The target is BamE from Sphingomonadales, a component of the machinery that assembles proteins into the bacterial outer membrane. Its site here is a patch of short helices, loops and a piece of strand, and the binder is a nanobody. All structures and binding changes described below are the predictions of a computational model, with no experimental observation behind them.

Target sequence: MGLLVVFLASTITYGFKTGHLPVRPFDSDRWKRVERVDDHARIRMIEHLLWSGKLDGLSRGELVALLGPPSDTAYFREHDYVYRLGDERSLFSIDSEWLVLDVDASGRVSRYEVVRD

Starting nanobody: EVQLVESGGGQVETGGSLRLSCQASGSISSIIVMAWFRQRPGKEREFVATIDSSSGGTTYGSSVKGRFTISRDNAKSTVYLQMNSLKPEDTAVYYCYALGRSYSSWGQGTQVTVSS

Structure prediction before any mutation:
Amino acid sequence: MGLLVVFLASTITYGFKTGHLPVRPFDSDRWKRVERVDDHARIRMIEHLLWSGKLDGLSRGELVALLGPPSDTAYFREHDYVYRLGDERSLFSIDSEWLVLDVDASGRVSRYEVVRD
Amino acid sequence: EVQLVESGGGQVETGGSLRLSCQASGSISSIIVMAWFRQRPGKEREFVATIDSSSGGTTYGSSVKGRFTISRDNAKSTVYLQMNSLKPEDTAVYYCYALGRSYSSWGQGTQVTVSS
């Protein structure tokens, strides 16, 4: 009951916020081949990536292998690594969504979340 | 913060081997991960291999796993990419990459051309 309901509710809520209801499976190669800021590939994959647990406990090298180089940005400097996901769909906003990650004392991913600028 | 210089590129026949080198200079103690990326003609830059500077742990892209090996020589501040069983689709500019805590650095790239 709880886990399946949480999946459905989260998928609907995330799709409503981003304007994308269907999510797609995470694909590391496709994630790393994002060519333009208006490419929505990362936005569509992020929910599955978060639920998959693939980010849990990654070393820095494993993170680069999975997601590629972190984005070059001044945003969210309080976090260890930042990846641009794409623009939020809005009638009056060009805000971006970002994946931020922090590592623990051993250098392994311990916390991550999606944030807006 | 660090400078990266690749070498060892060139032309080779299908099935052949090459070894690329990437020598780091500058604040080399700050490097956490070294990696190789490549850009094939008409494609975006893609991941090839990583090596963790402290643990030595390695990770490979699916298209090169089993054929390429990343290694390091800490005394020379150099990372290598041994490329075996080369195919025409391995033709690309290969870039060395270094990740520090607060920076990313790229080398200039070295051309690898695999002839059929």
């Amino acid at each position: 009951m709880g886990l399946l309901v949480v999946f459905l509710a989260s998928t609907i809520t995330y799709g409503f916020k981003t304007g994308h209801l269907p999510v797609r499976p995470f694909d590391s190669d496709r994630w790393k081949r994002v060519e333009r800021v208006d490419d929505h590939a990362r936005i569509r994959m992020i929910e599955h990536l978060l639920w998959s647990g693939k980010l849990d406990g990654l070393s820095r090298g494993e993170l680069v292998a999975l997601l590629g180089p972190p984005s070059d940005t001044a945003y969210f400097r309080e976090h260890d690594y930042v990846y641009r996901l794409g623009d939020e769909r809005s009638l009056f906003s060009i805000d971006s969504e970002w994946l931020v990650l922090d590592v623990d004392a051993s250098g392994r991913v311990s916390r991550y979340e999606v944030v807006r600028d | 913060e660090v400078q990266l210089v690749e070498s060892g590129g060139g032309q080779v026949e299908t099935g052949g081997s090459l070894r690329l080198s990437c020598q780091a200079s500058g604040s080399i103690s700050s490097i956490i991960v070294m990696a190789w990326f490549r850009q094939r003609p008409g494609k975006e830059r893609e991941f090839v291999a990583t090596i963790d500077s402290s643990s030595g742990g390695t990770t490979y892209g699916s298209s090169v796993k089993g054929r390429f090996t990343i290694s390091r020589d800490n005394a020379k501040s150099t990372v290598y990419l041994q490329m075996n069983s080369l195919k025409p689709e391995d033709t690309a500019v290969y870039y060395c990459y270094a990740l520090g805590r607060s920076y990313s650095s790229w080398g200039q790239g070295t051309q690898v051309t695999v002839s059929s």

Residues are numbered sequentially along each chain, not by an antibody scheme. At the start, the nanobody's Ile32 and Val33 in CDR1 lie against target Arg60, while Thr50 and Thr59 in CDR2 cover the helical surface around target Val64 and Ala65. Framework residues Phe37, Tyr97 and Trp106 gather around target Pro69, and CDR3 reaches target Pro70 and Asp80. Each round makes a replacement in the baseline, meaning the best design so far, and is judged against it.

The first round tries R101T in CDR3, which is predicted to impair binding. The binder's Arg101 forms a salt bridge with target Asp80, although it also sits near the like charge of target Arg60. Threonine removes both the attraction and the repulsion, and the model cannot place the variant with confidence. The salt bridge seems to be worth more than the repulsion costs, and Arg101 stays.

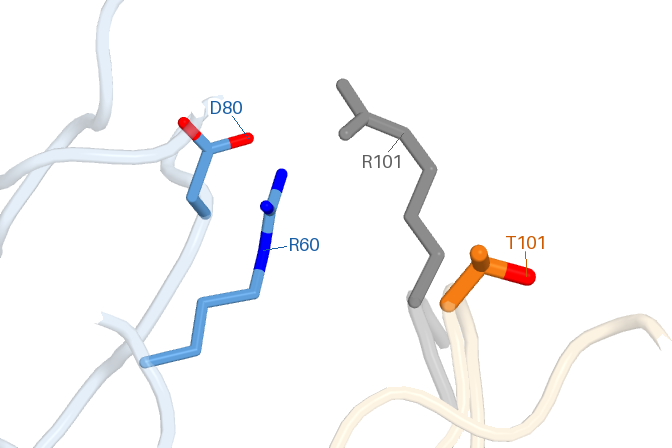
R101T beside target Arg60 and Asp80, with the old side chain in gray, the new one in orange and target residues in blue. Each close-up shows one of several predicted models, with close polar atoms joined by dashes; the text goes by what most predictions agree on, which may be fewer bonds.

With L99H, also in CDR3, computed binding goes up. Leu99 rests against target Pro70; histidine keeps that contact, extends it to target Tyr81 and makes a hydrogen bond to the tyrosine. Elsewhere, binder Val33 loses touch with target Gly61, and binder Phe47 with target Lys32. A compact ring that can both pack and hydrogen bond apparently outweighs those losses. His99 enters the baseline.

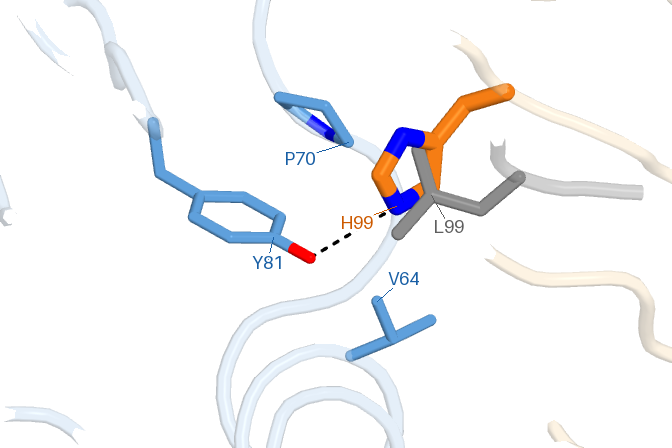
L99H with target Val64, Pro70 and Tyr81.

At the same position, H99Y is far inferior by the score. Where histidine fits against target Pro70 and Tyr81, the tyrosine variant has no reliable pose. Tyrosine is also aromatic and polar, but it is longer and carries its hydrogen-bonding group farther out, so the likely issue is size and geometry. His99 is kept.

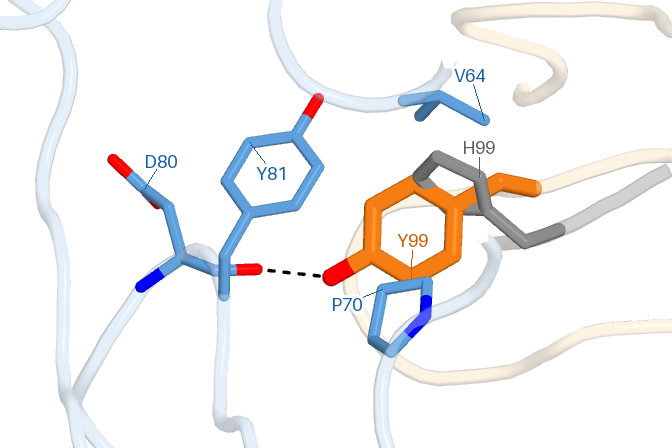
H99Y among target Val64, Pro70, Asp80 and Tyr81.

The next round, R101Q, sends computed binding sharply down. In the current baseline, binder Arg101 hydrogen bonds to the backbone of target Glu78 as well as pairing with Asp80. Glutamine can donate hydrogen bonds, but it is shorter and uncharged, and the predicted complex becomes uncertain. Polarity alone does not appear to substitute for arginine.

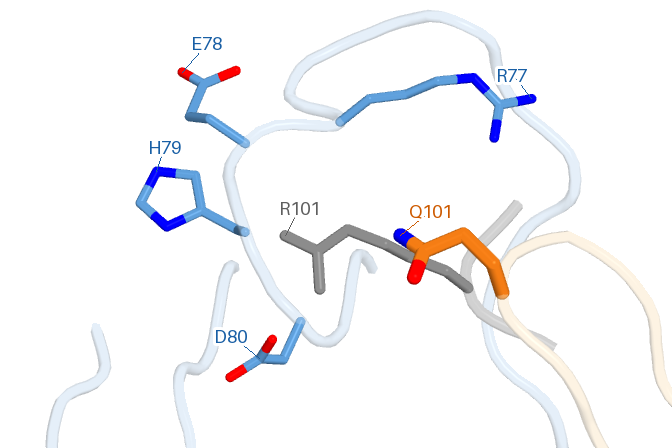
R101Q next to the target stretch from Arg77 to Asp80.

Reversing the charge with R101E is predicted to impair binding severely. Glutamate would bring a negative charge toward target Asp80, and its side chain cannot donate a hydrogen bond to the Glu78 backbone. No trustworthy pose emerges to confirm this, but the threonine, glutamine and glutamate results all fit a need for a long, positive side chain. The baseline retains Arg101.

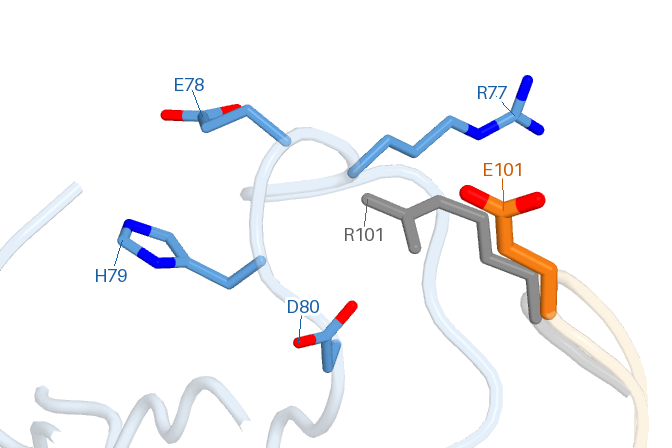
R101E laid onto the earlier design's pose, with target Arg77, Glu78, His79 and Asp80.

In CDR2, D52N proves far inferior by the score. The binder's Asp52 only grazes target Arg60, yet swapping it for its neutral amide leaves the model unsure where the nanobody sits. So light a contact does not explain so large a loss. One possibility is that the negative charge helps at a distance, given the arginine nearby. The replacement is dropped.

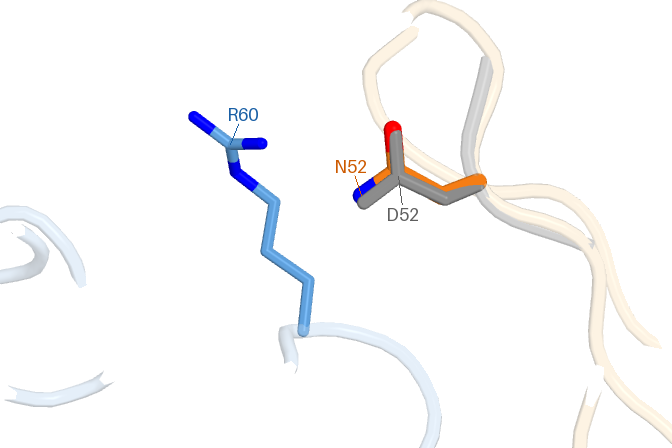
D52N overlaid on the earlier design's pose, near target Arg60.

The replacement D52E is predicted to improve binding. Whereas aspartate hardly reaches the target, Glu52 hydrogen bonds to target Ser59 and to the backbone of Arg60 and Gly61, and it packs against the latter residues too. Backbone NH groups at the start of a helix are good partners for a carboxylate, and the extra methylene plausibly brings the charge within their reach. Glu52 joins His99 in the baseline.

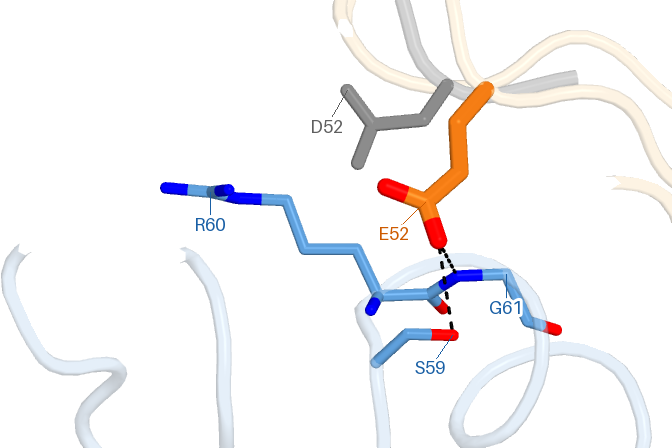
D52E with target Ser59, Arg60 and Gly61.

Back in CDR3, S104G makes computed binding go down steeply. Binder Ser104 has only a glancing contact with target Pro70, and the glycine variant cannot be positioned reliably. The contacts offer little explanation. Glycine allows more backbone freedom, so it may loosen the loop that presents His99 and Arg101.

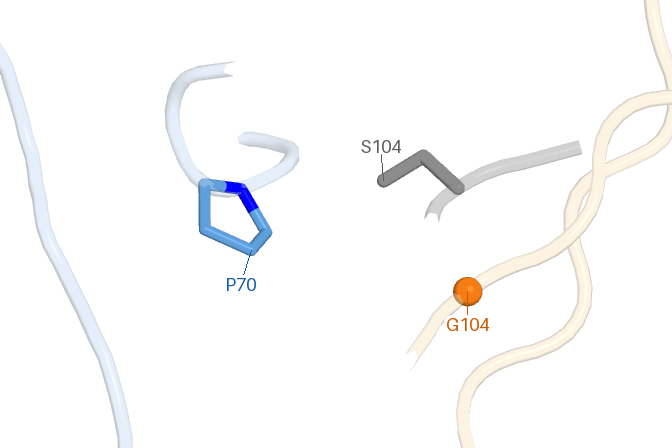
S104G beside target Pro70.

S104A is also inferior to the baseline by the score, though the loss is smaller than with glycine. Serine's faint touch on target Pro70 gives way to no consistent contact. Alanine restrains the backbone more than glycine does but lacks serine's hydroxyl, which suggests that both features help shape the loop. Ser104 remains.

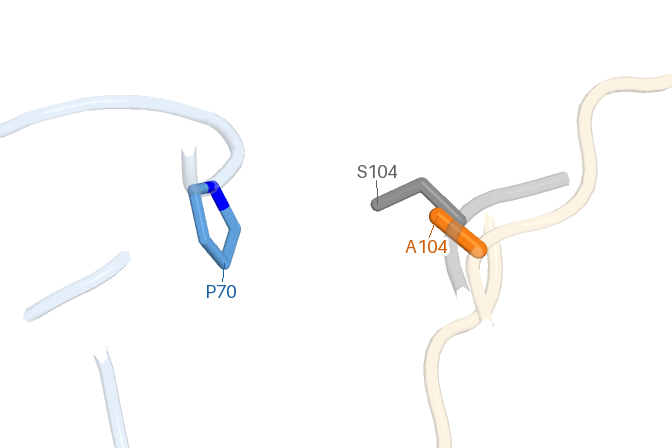
S104A beside target Pro70.

A round with T50K, in CDR2, is predicted to impair binding greatly. In the baseline, binder Thr50 hydrogen bonds to the backbone of target Gly61 and lies against Val64. With lysine, no dependable arrangement of the complex is found. A small side chain seems to suit this close approach to the helix, where a long, charged one would probably be crowded. Thr50 is retained.

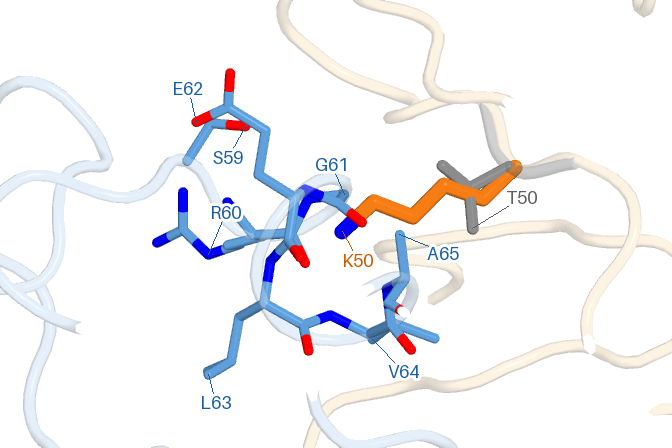
T50K laid onto the earlier design's pose, along target Ser59 to Ala65.

Computed binding also falls a long way with T59D. The binder's Thr59, in CDR2, rests on target Ala65, while the aspartate variant has no convincing pose. Aspartate lacks threonine's methyl group and would put a negative charge near target Glu62. Either could contribute, and the baseline is unchanged.

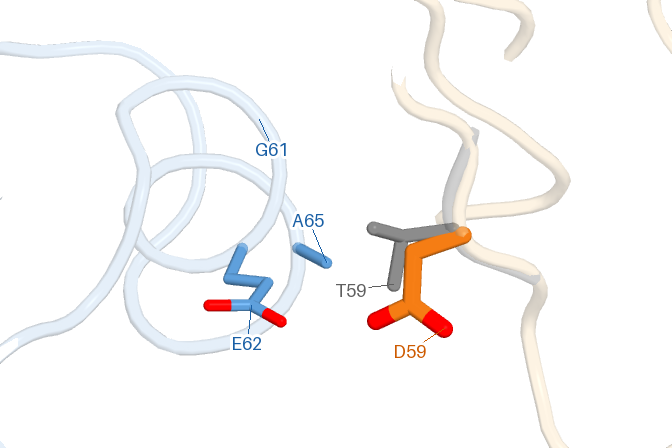
T59D overlaid on the earlier design's pose, with target Gly61, Glu62 and Ala65.

In CDR1, I32L is superior by the score. By this stage binder Ile32 only brushes target Arg60 and Tyr81, whereas leucine settles against Arg60. The two side chains are the same size but branch at different points, so the gain probably comes from shape. Arginine's hydrocarbon stem can make a useful surface for a nonpolar partner. Leu32 is carried forward with Glu52 and His99.

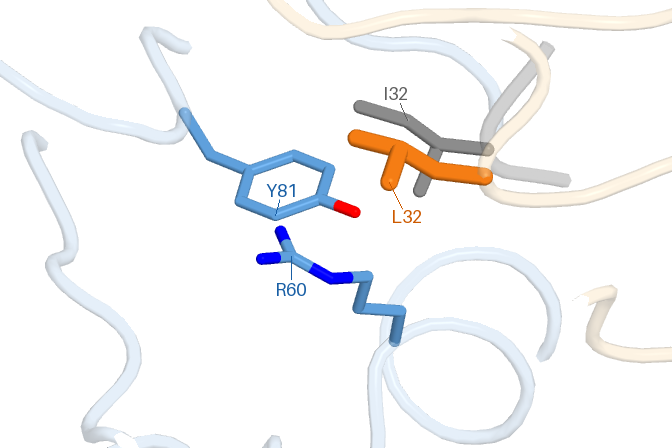
I32L with target Arg60 and Tyr81.

E52L is predicted to impair binding by a wide margin. Leucine touches target Arg60 but cannot make glutamate's hydrogen bonds to Ser59 and the backbone of Arg60 and Gly61. New packing appears elsewhere, between binder Phe37 and target Val64 and between binder Thr50 and target Gly61. It evidently fails to make up for the lost polar anchor, and Glu52 stays.

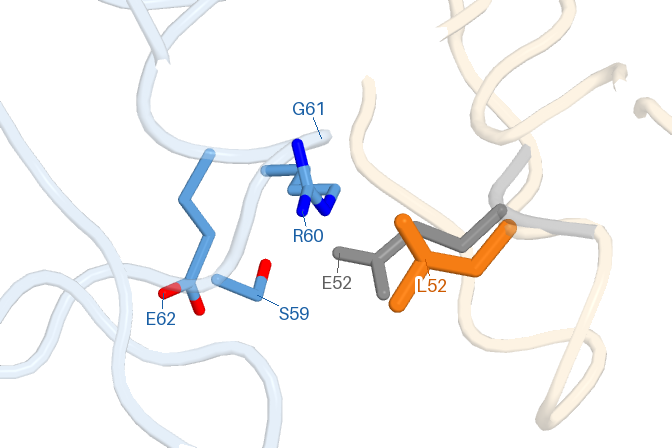
E52L with target Ser59, Arg60, Gly61 and Glu62.

With T59R, computed binding goes far down. The new arginine keeps the contact with target Ala65 and adds packing and a salt bridge with target Glu62, while binder Val33, Phe47 and Thr50 gain contacts with target Val64, Lys32 and Gly61, respectively. However, binder Thr50 leaves Val64, and binder Glu52 loses its hydrogen bonds to the target backbone. The likely lesson is that an attractive new salt bridge can shift an interface away from more valuable interactions. Thr59 is kept.

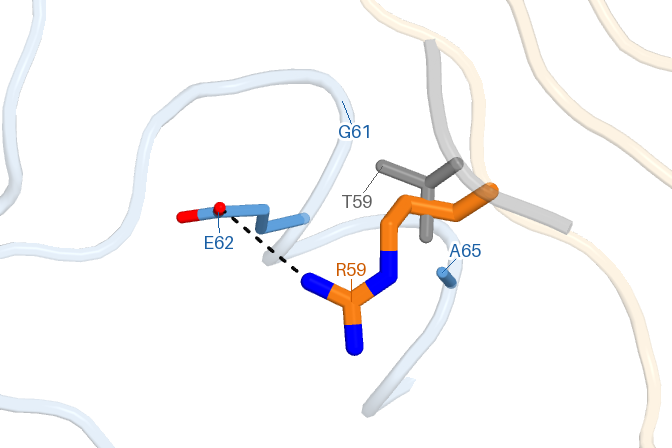
T59R with target Gly61, Glu62 and Ala65.

L32F comes out inferior by the score. Both leucine and phenylalanine at this binder position lie against target Arg60, so the contacts do not account for the difference. Taken with the isoleucine result, it may mean that leucine's shape fits here and a larger, rigid ring fits less well. The baseline keeps Leu32.

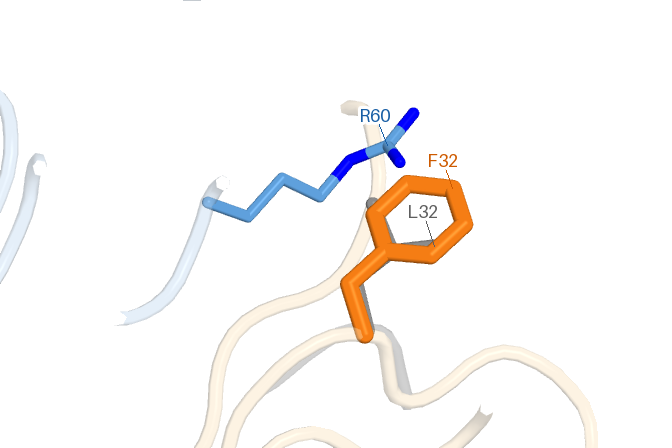
L32F against target Arg60.

The replacement E52Y is predicted to impair binding heavily. The binder's glutamate is hydrogen bonded to target Ser59 and the adjoining backbone, and with tyrosine the model no longer settles on a pose. A bulky, neutral ring is presumably a poor stand-in for the carboxylate. Every variant at this position is consistent with a need for both negative charge and sufficient reach, and Glu52 remains.

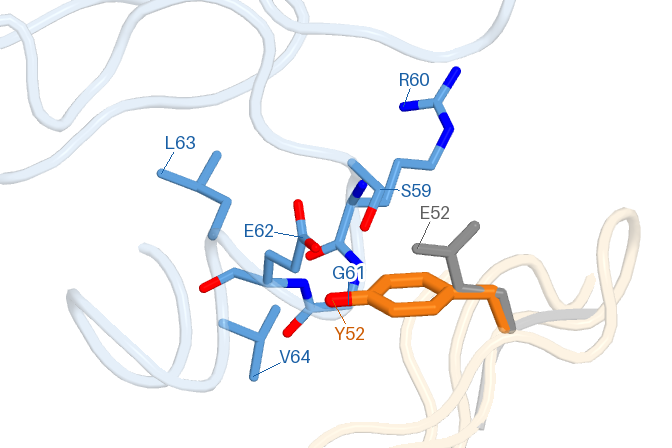
E52Y laid onto the earlier design's pose, along target Ser59 to Val64.

The best design overall is I32L+D52E+L99H. It is far superior to the starting nanobody by the score, and its interface is predicted with confidence.

Final nanobody: EVQLVESGGGQVETGGSLRLSCQASGSISSILVMAWFRQRPGKEREFVATIESSSGGTTYGSSVKGRFTISRDNAKSTVYLQMNSLKPEDTAVYYCYAHGRSYSSWGQGTQVTVSS

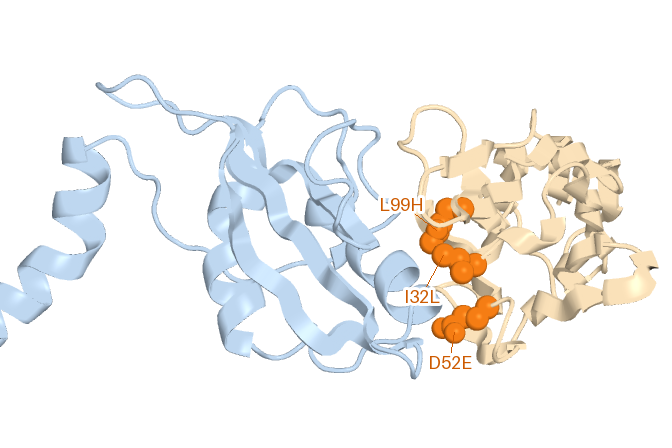
The whole final complex, with the target in pale blue, the binder in pale orange and the side chains of I32L+D52E+L99H as orange spheres.

For this face of BamE, the predictions favor well-placed polar anchors. These are a glutamate at binder position 52 to reach target Ser59 and the backbone of Arg60 and Gly61, a histidine at 99 to pack and hydrogen bond with target Tyr81, and an arginine at 101 to engage target Asp80 and the Glu78 backbone. Around them, the preferred side chains are modest in size: leucine at 32 against target Arg60, threonines at 50 and 59 against target Val64 and Ala65, and serine at 104, perhaps to support CDR3.

The final model also places binder Val33 on target Arg60 and Gly61, binder Phe47 on target Ala65, and binder Phe37, Tyr97 and Trp106 around target Pro69, with a salt bridge from binder Glu44 to target Arg33. No round varies these positions, so their preferences are untested.

The predictions argue against removing the charge at binder position 52 or 101, putting larger rings at 32 or 99, introducing charged side chains at 50 or 59, and trimming the serine at 104. They favor small adjustments of reach, shape and polarity that add a well-fitted contact while leaving the existing anchors in place.